A leucine on an exposed strand marks this site, offering its backbone to a partner and its side chain to a hydrophobic groove flanked by a helix. It belongs to the target, a PDZ domain-containing protein from Polarella glacialis, and the partner was a 63-residue minibinder. Every structure and every shift in binding described here came from computation, not experiment.

Target sequence: MTSILTSTGGKLGLDLDVTDEDICMLKGVREGYRIEEWNSSCPPDKVVKAWDRLLFVNDQSGNLGKLVQMMQVQGMLKLTFQRPTELKVQLQNEGGIMSIGLSFYAGAAGLVIAEVKDGLLKKWCQENKVHIKASDRIRTVNGLEGSPDELLRELQTSTTLELDILMWQ

Starting binder: GILDVRISDGYLLVIYEDEDGNKKLAVKEVEDPSKVTEETILALMNDEDKNYPLDEDGTYVPP

Folding the sequences together gives this model.
């Protein structure tokens, strides 16, 4: 968790992925603006980076609409970011993409999980005592960090799958 | 054209493309979701102070 306090007039330099209602995710930090300035001088464990969640604006949480509207206020702005937990999932998918039991859609980055249905992923989760939720996100497939279309193609064509899944629980 | 409409937690959020093909994010507070109509959405899209640009992949860049 990293909280950044900033004041009036400057641009933040945040690229926010707005494809998911519940998890407002940071796609990246632009050079030359306030968040990069923070990153250049903060402790290494406090660096704000891609895949972090914007959790609070002025100590208030909420859906995307609320966070966007609260960021419009001039004056003091406190932004709190949450680092995701990473989960590595290994599946032997001889039955193709449908046997995984996963419904998802493209984010601005990664694949946003809509639902974990009956299938290989749910069984893996039960055996490993983990819970993957809607709004969790696939970052890589078999080490591939690429566009949503590239990730989908890898899911469709590979029988051995390693998924890097991000969670903000 | 309208790409997405979300009503949750007291907020109406609309993602759309304007006549020039630019993606926009529009947001307003709503007290009663059941009173949101097509007229409400169109009025929000015309309220310049509540409209923010998006890039082509749907990324929002706050001020």
């Amino acid at each position: 968790m990293t909280s950044i306090l900033t004041s009036t007039g400057g641009k933040l330099g945040l690229d926010l992925d707005v494809t998911d209602e519940d998890i407002c995710m940071l796609k990246g930090v632009r050079e030359g603006y306030r968040i990069e300035e923070w990153n250049s001088s903060c402790p290494p464990d406090k660096v704000v980076k891609a895949w972090d969640r914007l959790l609070f604006v002025n100590d208030q949480s909420g859906n995307l609409g609320k966070l966007v509207q609260m960021m419009q206020v001039q004056g003091m702005l406190k932004l709190t970011f949450q680092r995701p937990t990473e989960l590595k999932v290994q599946l032997q998918n001889e039955g193709g993409i449908m046997s995984i039991g996963l419904s998802f859609y493209a984010g601005a980055a990664g694949l946003v999980i809509a639902e974990v249905k009956d299938g290989l992923l749910k069984k893996w989760c039960q055996e490993n005592k983990v819970h993957i939720k809607a709004s969790d996100r696939i970052r890589t497939v078999n080490g591939l960090e690429g566009s949503p279309d590239e990730l989908l193609r890898e899911l469709q064509t590979s029988t051995t799958l390693e998924l890097d899944i991000l969670m903000w629980q | 054209g309208i790409l997405d409409v979300r009503i949750s937690d007291g907020y109406l959020l609309v993602i759309y493309e304007d006549e020039d093909g630019n993606k926009k994010l529009a947001v307003k507070e709503v007290e009663d979701p059941s009173k949101v109509t097509e007229e409400t959405i169109l009025a929000l899209m015309n309220d310049e102070d509540k409209n923010y640009p998006l890039d082509e992949d749907g990324t929002y860049v706050p001020p």

In the starting model, binder Y60 paired its backbone with that leucine, L16, while binder P62 lay in the groove. Binder Y11, L25, V27 and Y52 covered the target helix running through G65, V68 and Q72, and binder R6 and D57 formed salt bridges with target E21 and K27. Each mutant was made from the current lead, initially this design, and compared with it.

P62M reduced predicted binding. In the binder's tail, the proline had nestled among target L12, L14, L16 and M71, but with methionine the binder could not be placed reliably. The pocket is greasy, yet a long side chain may not have fitted from this backbone position.

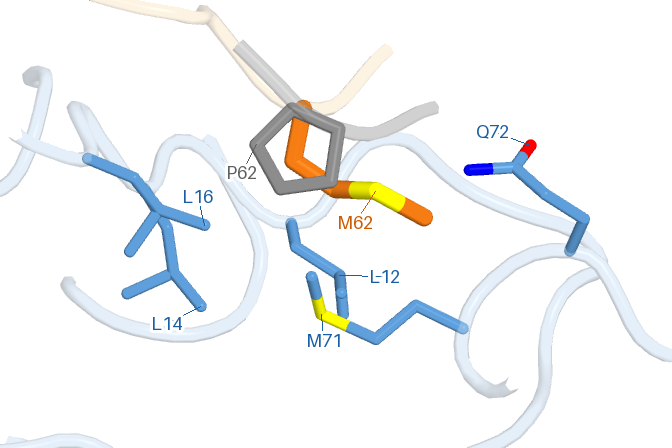
P62M beside target L12, L14, L16, M71 and Q72, with the old side chain gray, the new one orange and target residues blue. Each close-up shows one of several predicted models, with close polar atoms joined by dashes; the text goes by what most predictions agree on, which may be fewer bonds.

Y52L was expected to reduce affinity. The tyrosine, on the binder's fourth strand, had rested against target V68 and Q72, and the leucine mutant gave no dependable model of the complex. Leucine probably lacked the reach and flat face to cover that stretch of helix.

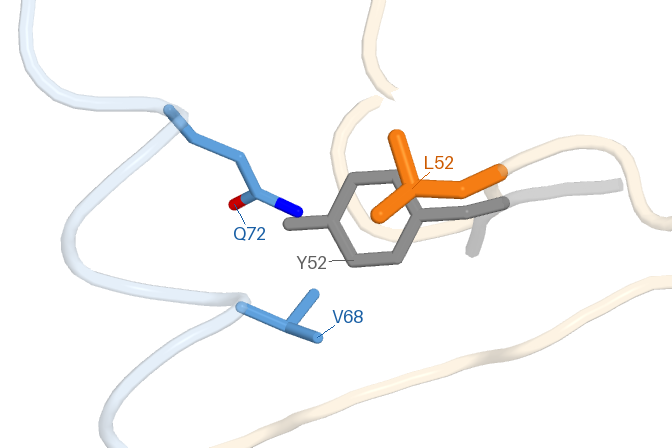
Y52L with target V68 and Q72.

With D57E, predicted binding was unchanged. The longer acid in this binder loop kept the salt bridge to target K27 and reached A108, while binder L54 met target V18. The added contacts brought no evident benefit, and the lead kept its aspartate.

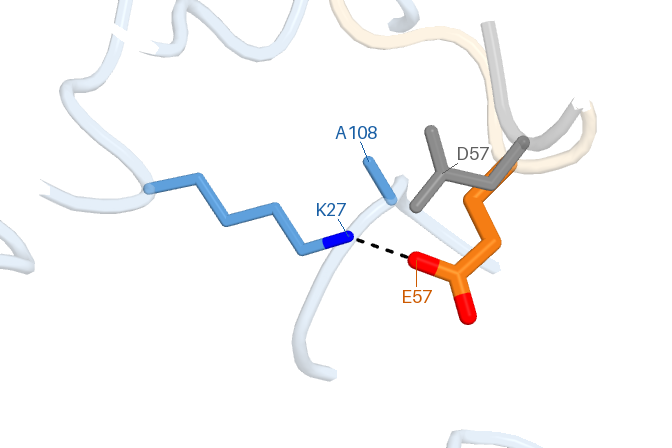
D57E with target K27 and A108.

D57Q also left predicted binding unchanged. Glutamine touched target A108 but gave up the salt bridge. Binder T59 now hydrogen-bonded to target K27, and binder L54 again met target V18. The charge seemed dispensable, perhaps because an exposed ion pair gains little over contact with water.

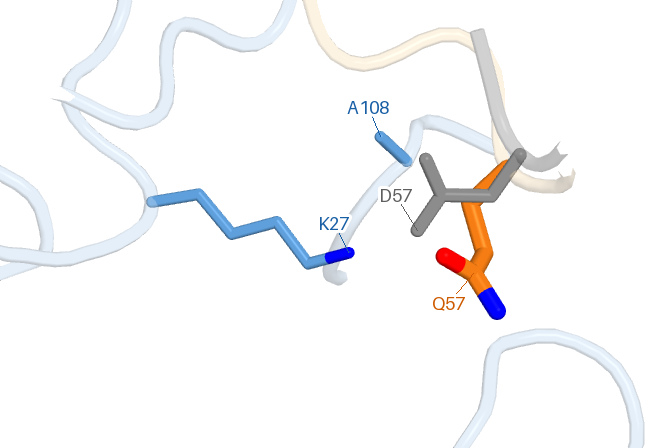
D57Q with target K27 and A108.

Y11W improved predicted binding. On the binder's second strand, tyrosine had covered target G65, K66 and Q69, and tryptophan extended that coverage to N63. Glycine leaves a flat patch on a helix, which plausibly suited the broad ring. Binder L54 gained target V18, while binder L25 drew back from target V68. This mutant became the current lead.

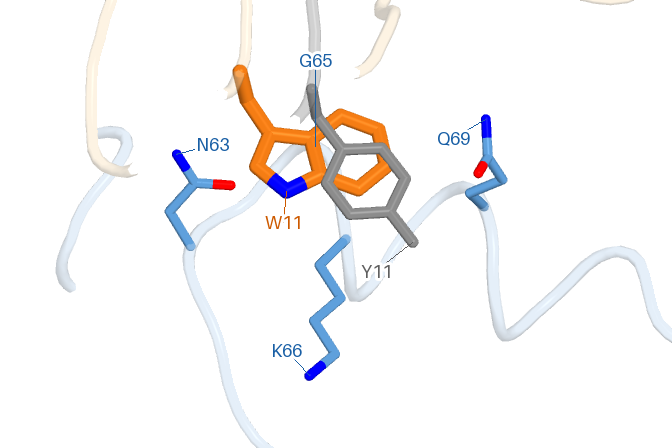
Y11W with target N63, G65, K66 and Q69.

After W11T, predicted binding was about the same. Threonine covered less helix, retaining target K66, but hydrogen-bonded to N63. Binder S8 gained a hydrogen bond to target E21 as binder R6 lost its salt bridge there, and binder L25 met target V18. Polar contacts apparently could substitute for the large ring, although the lead retained W11.

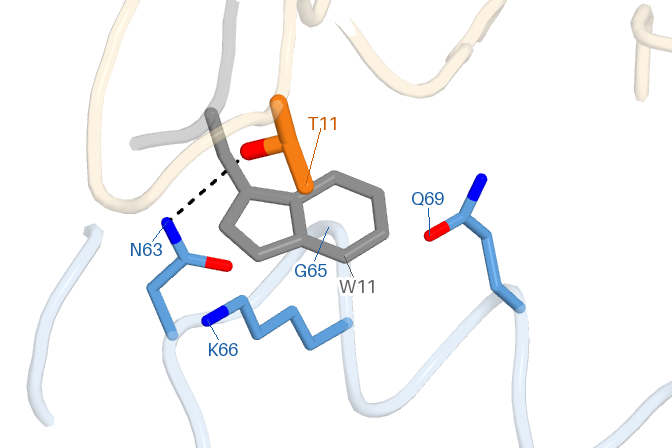
W11T with target N63, G65, K66 and Q69.

R6L was expected to lower affinity. From the binder's first strand, arginine had formed a salt bridge with target E21 and a hydrogen bond to the backbone of T19. Leucine still leaned on E21 but could make neither bond, which probably accounted for the decline.

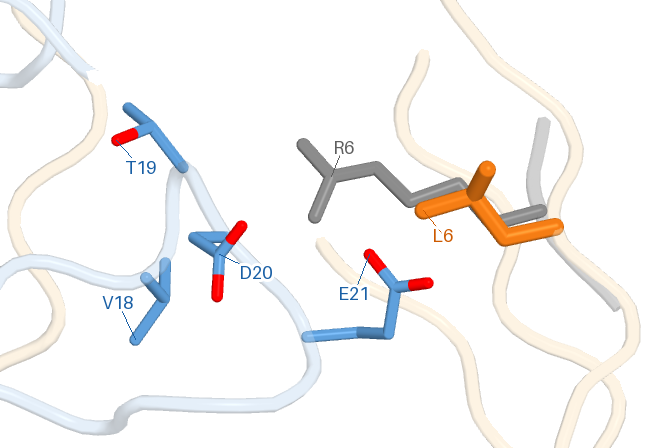
R6L with target V18, T19, D20 and E21.

Predicted binding was reduced by V27I. Valine on the binder's third strand had sat against target G65, and isoleucine touched V68 as well. The extra contact did not explain the result, though one more carbon may have crowded a close approach to the helix.

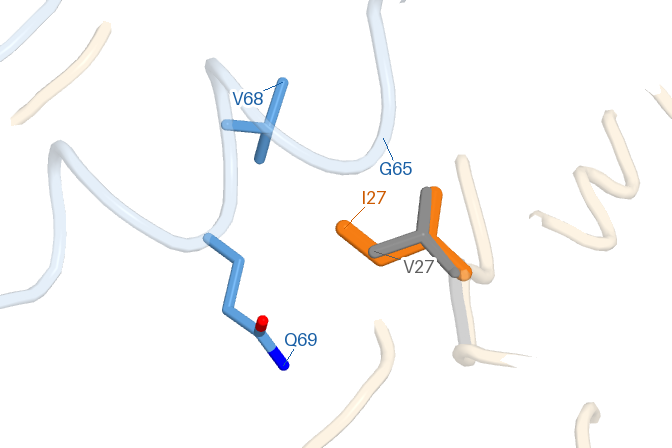
V27I with target G65, V68 and Q69.

S8K reduced predicted binding too. Like the serine on the binder's first strand, lysine lay against target E21 and kept a backbone hydrogen bond to N63, and it added a salt bridge to D22. Nothing in those contacts accounted for the loss; restraining a flexible lysine may have cost more than the bridge returned.

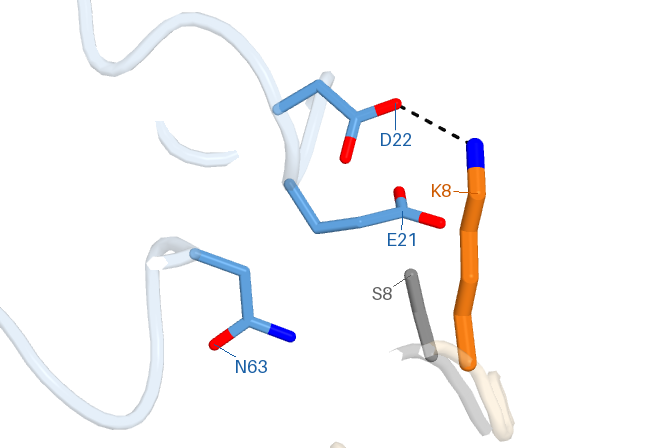
S8K with target E21, D22 and N63.

For D9N, the expectation was lower affinity. The aspartate in this binder loop had only grazed target N63, whereas asparagine hydrogen-bonded to D22. Removing a negative charge near an acidic target loop looked sensible, so the contacts left this outcome unexplained.

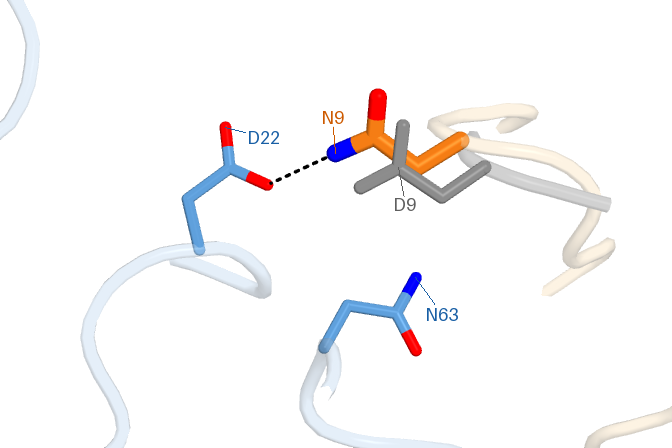
D9N with target D22 and N63.

W11L and Y60I together greatly reduced predicted binding. Binder W11 had covered the start of the target helix. Y60, on the binder's fifth strand, had packed against target L16, V18 and V68 and hydrogen-bonded to Q72. With both rings gone, no trustworthy arrangement emerged, and the effect could not be divided between the changes.

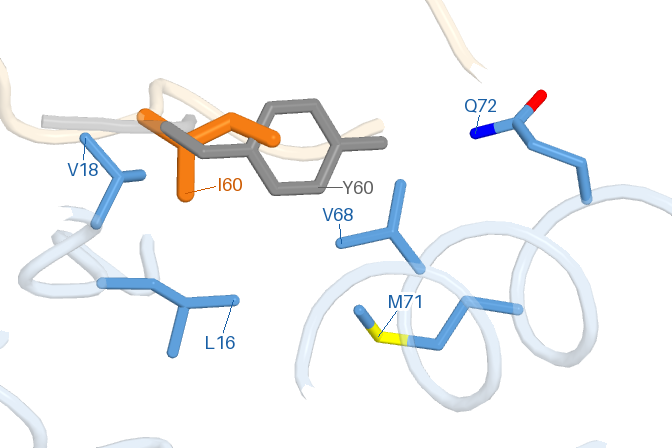
Y60I with target L16, V18, V68, M71 and Q72.

The pair Y52I and Y60R was expected to reduce affinity sharply. Both binder tyrosines had engaged target V68 and Q72, and without them the binder's position became uncertain. A charged arginine would plausibly be uncomfortable in the hydrophobic groove, but losing Y52 had already proved costly, so either change or both could have been responsible.

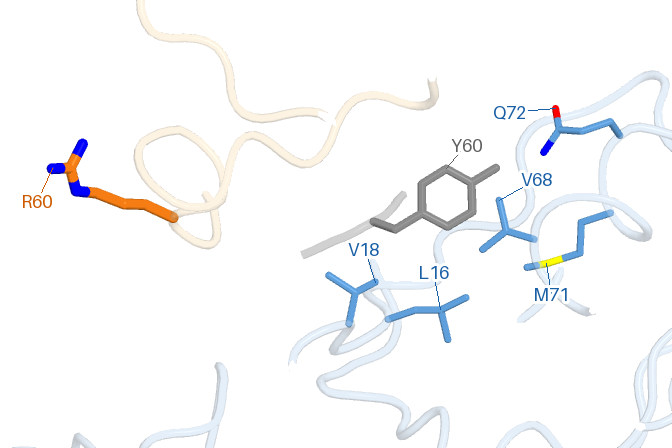
Y60R, with the mutant laid onto the earlier design's pose, beside target L16, V18, V68, M71 and Q72.

R6Y reduced predicted binding. Tyrosine lay against target E21, but the salt bridge and the bond to the T19 backbone disappeared. Binder D57 reached target A108, and binder G58 paired its backbone with target V18, without making up the difference. As with leucine, bulk seemed a poor substitute for arginine's charge and hydrogen-bond donors.

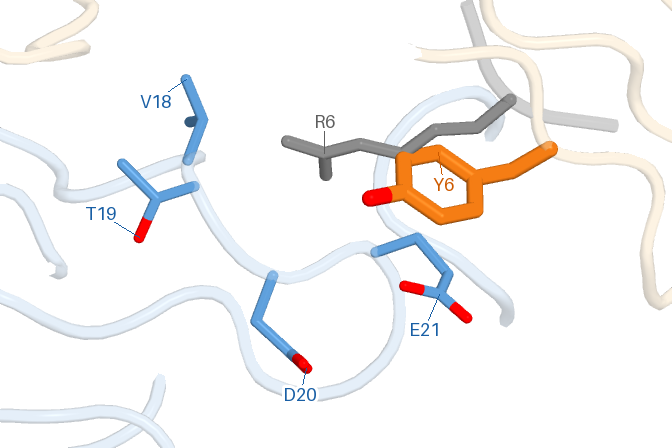
R6Y with target V18, T19, D20 and E21.

With L25V, predicted binding fell steeply. This leucine on the binder's third strand had only brushed target V18, L64 and V68, yet the shorter valine left no convincing complex. Such light contacts hardly explained so large an effect; the leucine may have supported neighbouring binder side chains.

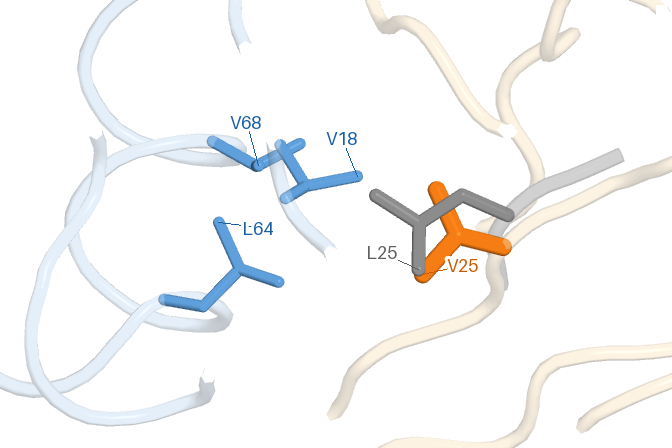
L25V with target V18, L64 and V68.

Combining I15V with Y60V reduced predicted binding. Binder residue 15, on the second strand, lost its faint touch on target V18. Binder V60 kept the backbone pairing and its contacts with target L16 and V18, but no longer reached V68 or Q72. Binder Y52 took up a hydrogen bond to target Q72 and binder G58 paired with target V18, while binder R6 loosened its hold on target T19 and E21. A less well filled groove was a plausible cause, though neither change was tested alone.

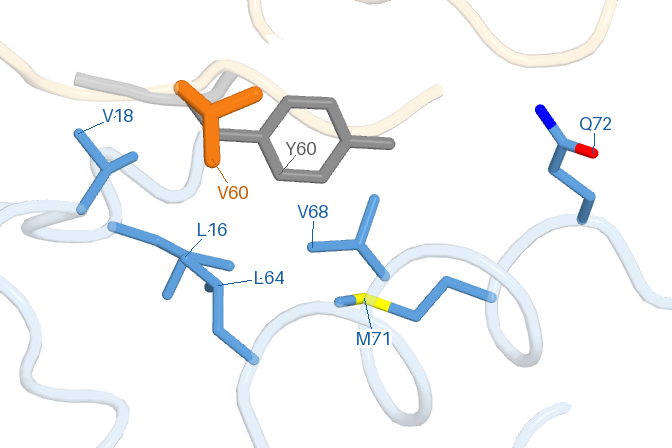
Y60V with target L16, V18, L64, V68, M71 and Q72.

V61N was expected to enhance affinity. Valine in the binder's tail had simply rested against target R30, whereas asparagine hydrogen-bonded to it. An amide probably suited this charged rim of the groove better than a hydrocarbon did. N61 joined W11 in the current lead.

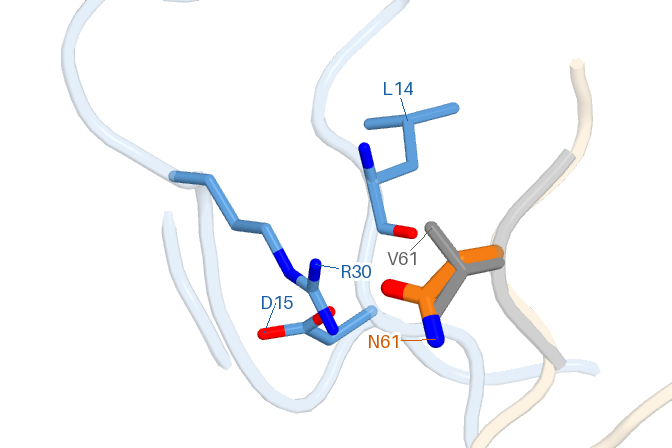
V61N with target L14, D15 and R30.

P63R left predicted binding essentially unchanged. The binder's terminal proline had skimmed target G10, K11, L12 and Q72. Arginine lay against target T8 instead, and binder L54 lost target V18. The terminus seemed tolerant at this stage, and proline stayed.

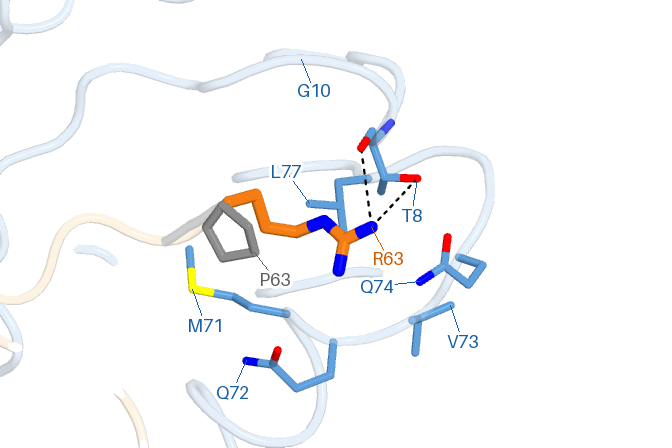
P63R with target T8, G10, M71, Q72, V73, Q74 and L77.

Made together, L13I and P62G improved predicted binding. Isoleucine on the binder's second strand kept leucine's contacts with target E21 and L64. Glycine largely vacated the proline's pocket, just grazing target L12 and L14, while binder N61 traded its hydrogen bond to target R30 for backbone pairing with L14. Binder R6 also bonded to the target V18 backbone, and binder L25 regained target V68. Glycine may have freed the tail to follow the target strand, something methionine's bulk could have hindered, but neither change could be credited alone. Both were carried into the current lead.

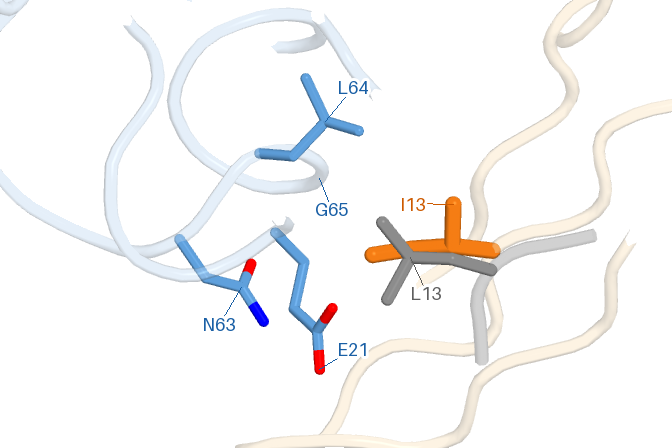
L13I with target E21, N63, L64 and G65.

Y52E was expected to reduce affinity. Glutamate hydrogen-bonded to target Q72 but abandoned V68. Binder V27 picked up target V68 and binder N61 packed on target L14, yet binder Y60 lost its hydrogen bond to target Q72, and N61 lost bonds to target D15 and the L14 backbone. Taken with the leucine mutant, this suggested that the tyrosine ring both covered the helix and steadied its neighbours.

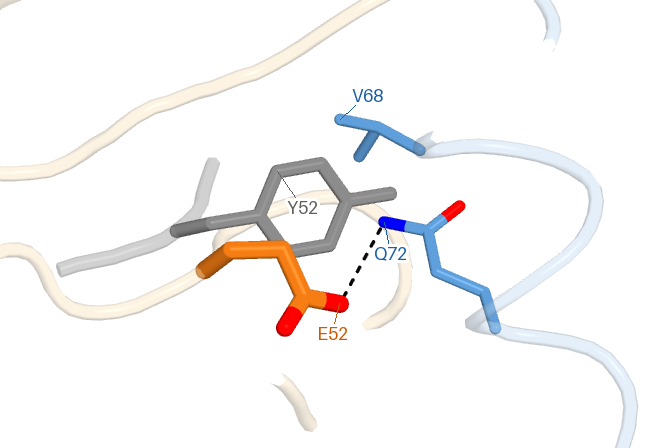
Y52E with target V68 and Q72.

The best design overall therefore carried Y11W, L13I, V61N and P62G. Its predicted binding was greatly improved over the start, and its interface was modelled with confidence.

Final binder: GILDVRISDGWLIVIYEDEDGNKKLAVKEVEDPSKVTEETILALMNDEDKNYPLDEDGTYNGP

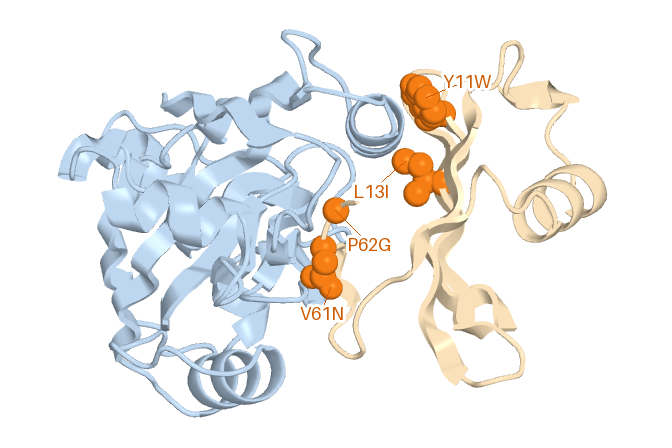
The whole final complex, with the target pale blue, the binder pale orange and side chains that differ from the start as orange spheres.

Taken together, the predictions favored a binder whose tail ran along the target strand, with Y60, N61 and P63 pairing their backbones to target L16, L14 and L12. They favored tyrosine at binder position 60, filling the groove and reaching target Q72, although its replacements were only tested alongside other changes. Position 61 suited a small polar amide near target D15 and R30. Glycine worked at 62 in company with I13, with P63 settling against target L12 and M71, whereas methionine at 62 was disfavored.

Against the target helix, the preferred binder residues were tyrosine at 52, leucine at 25 and the compact valine at 27, with tryptophan or threonine at 11. Binder position 6 called for arginine to engage target E21 and the nearby backbone, while 57 tolerated an acid or an amide. The changes to avoid were replacing Y52 or R6, shortening L25, enlarging V27, and adding lysine at 8 or asparagine at 9 to reach target D22, since those new polar contacts came with weaker predicted binding.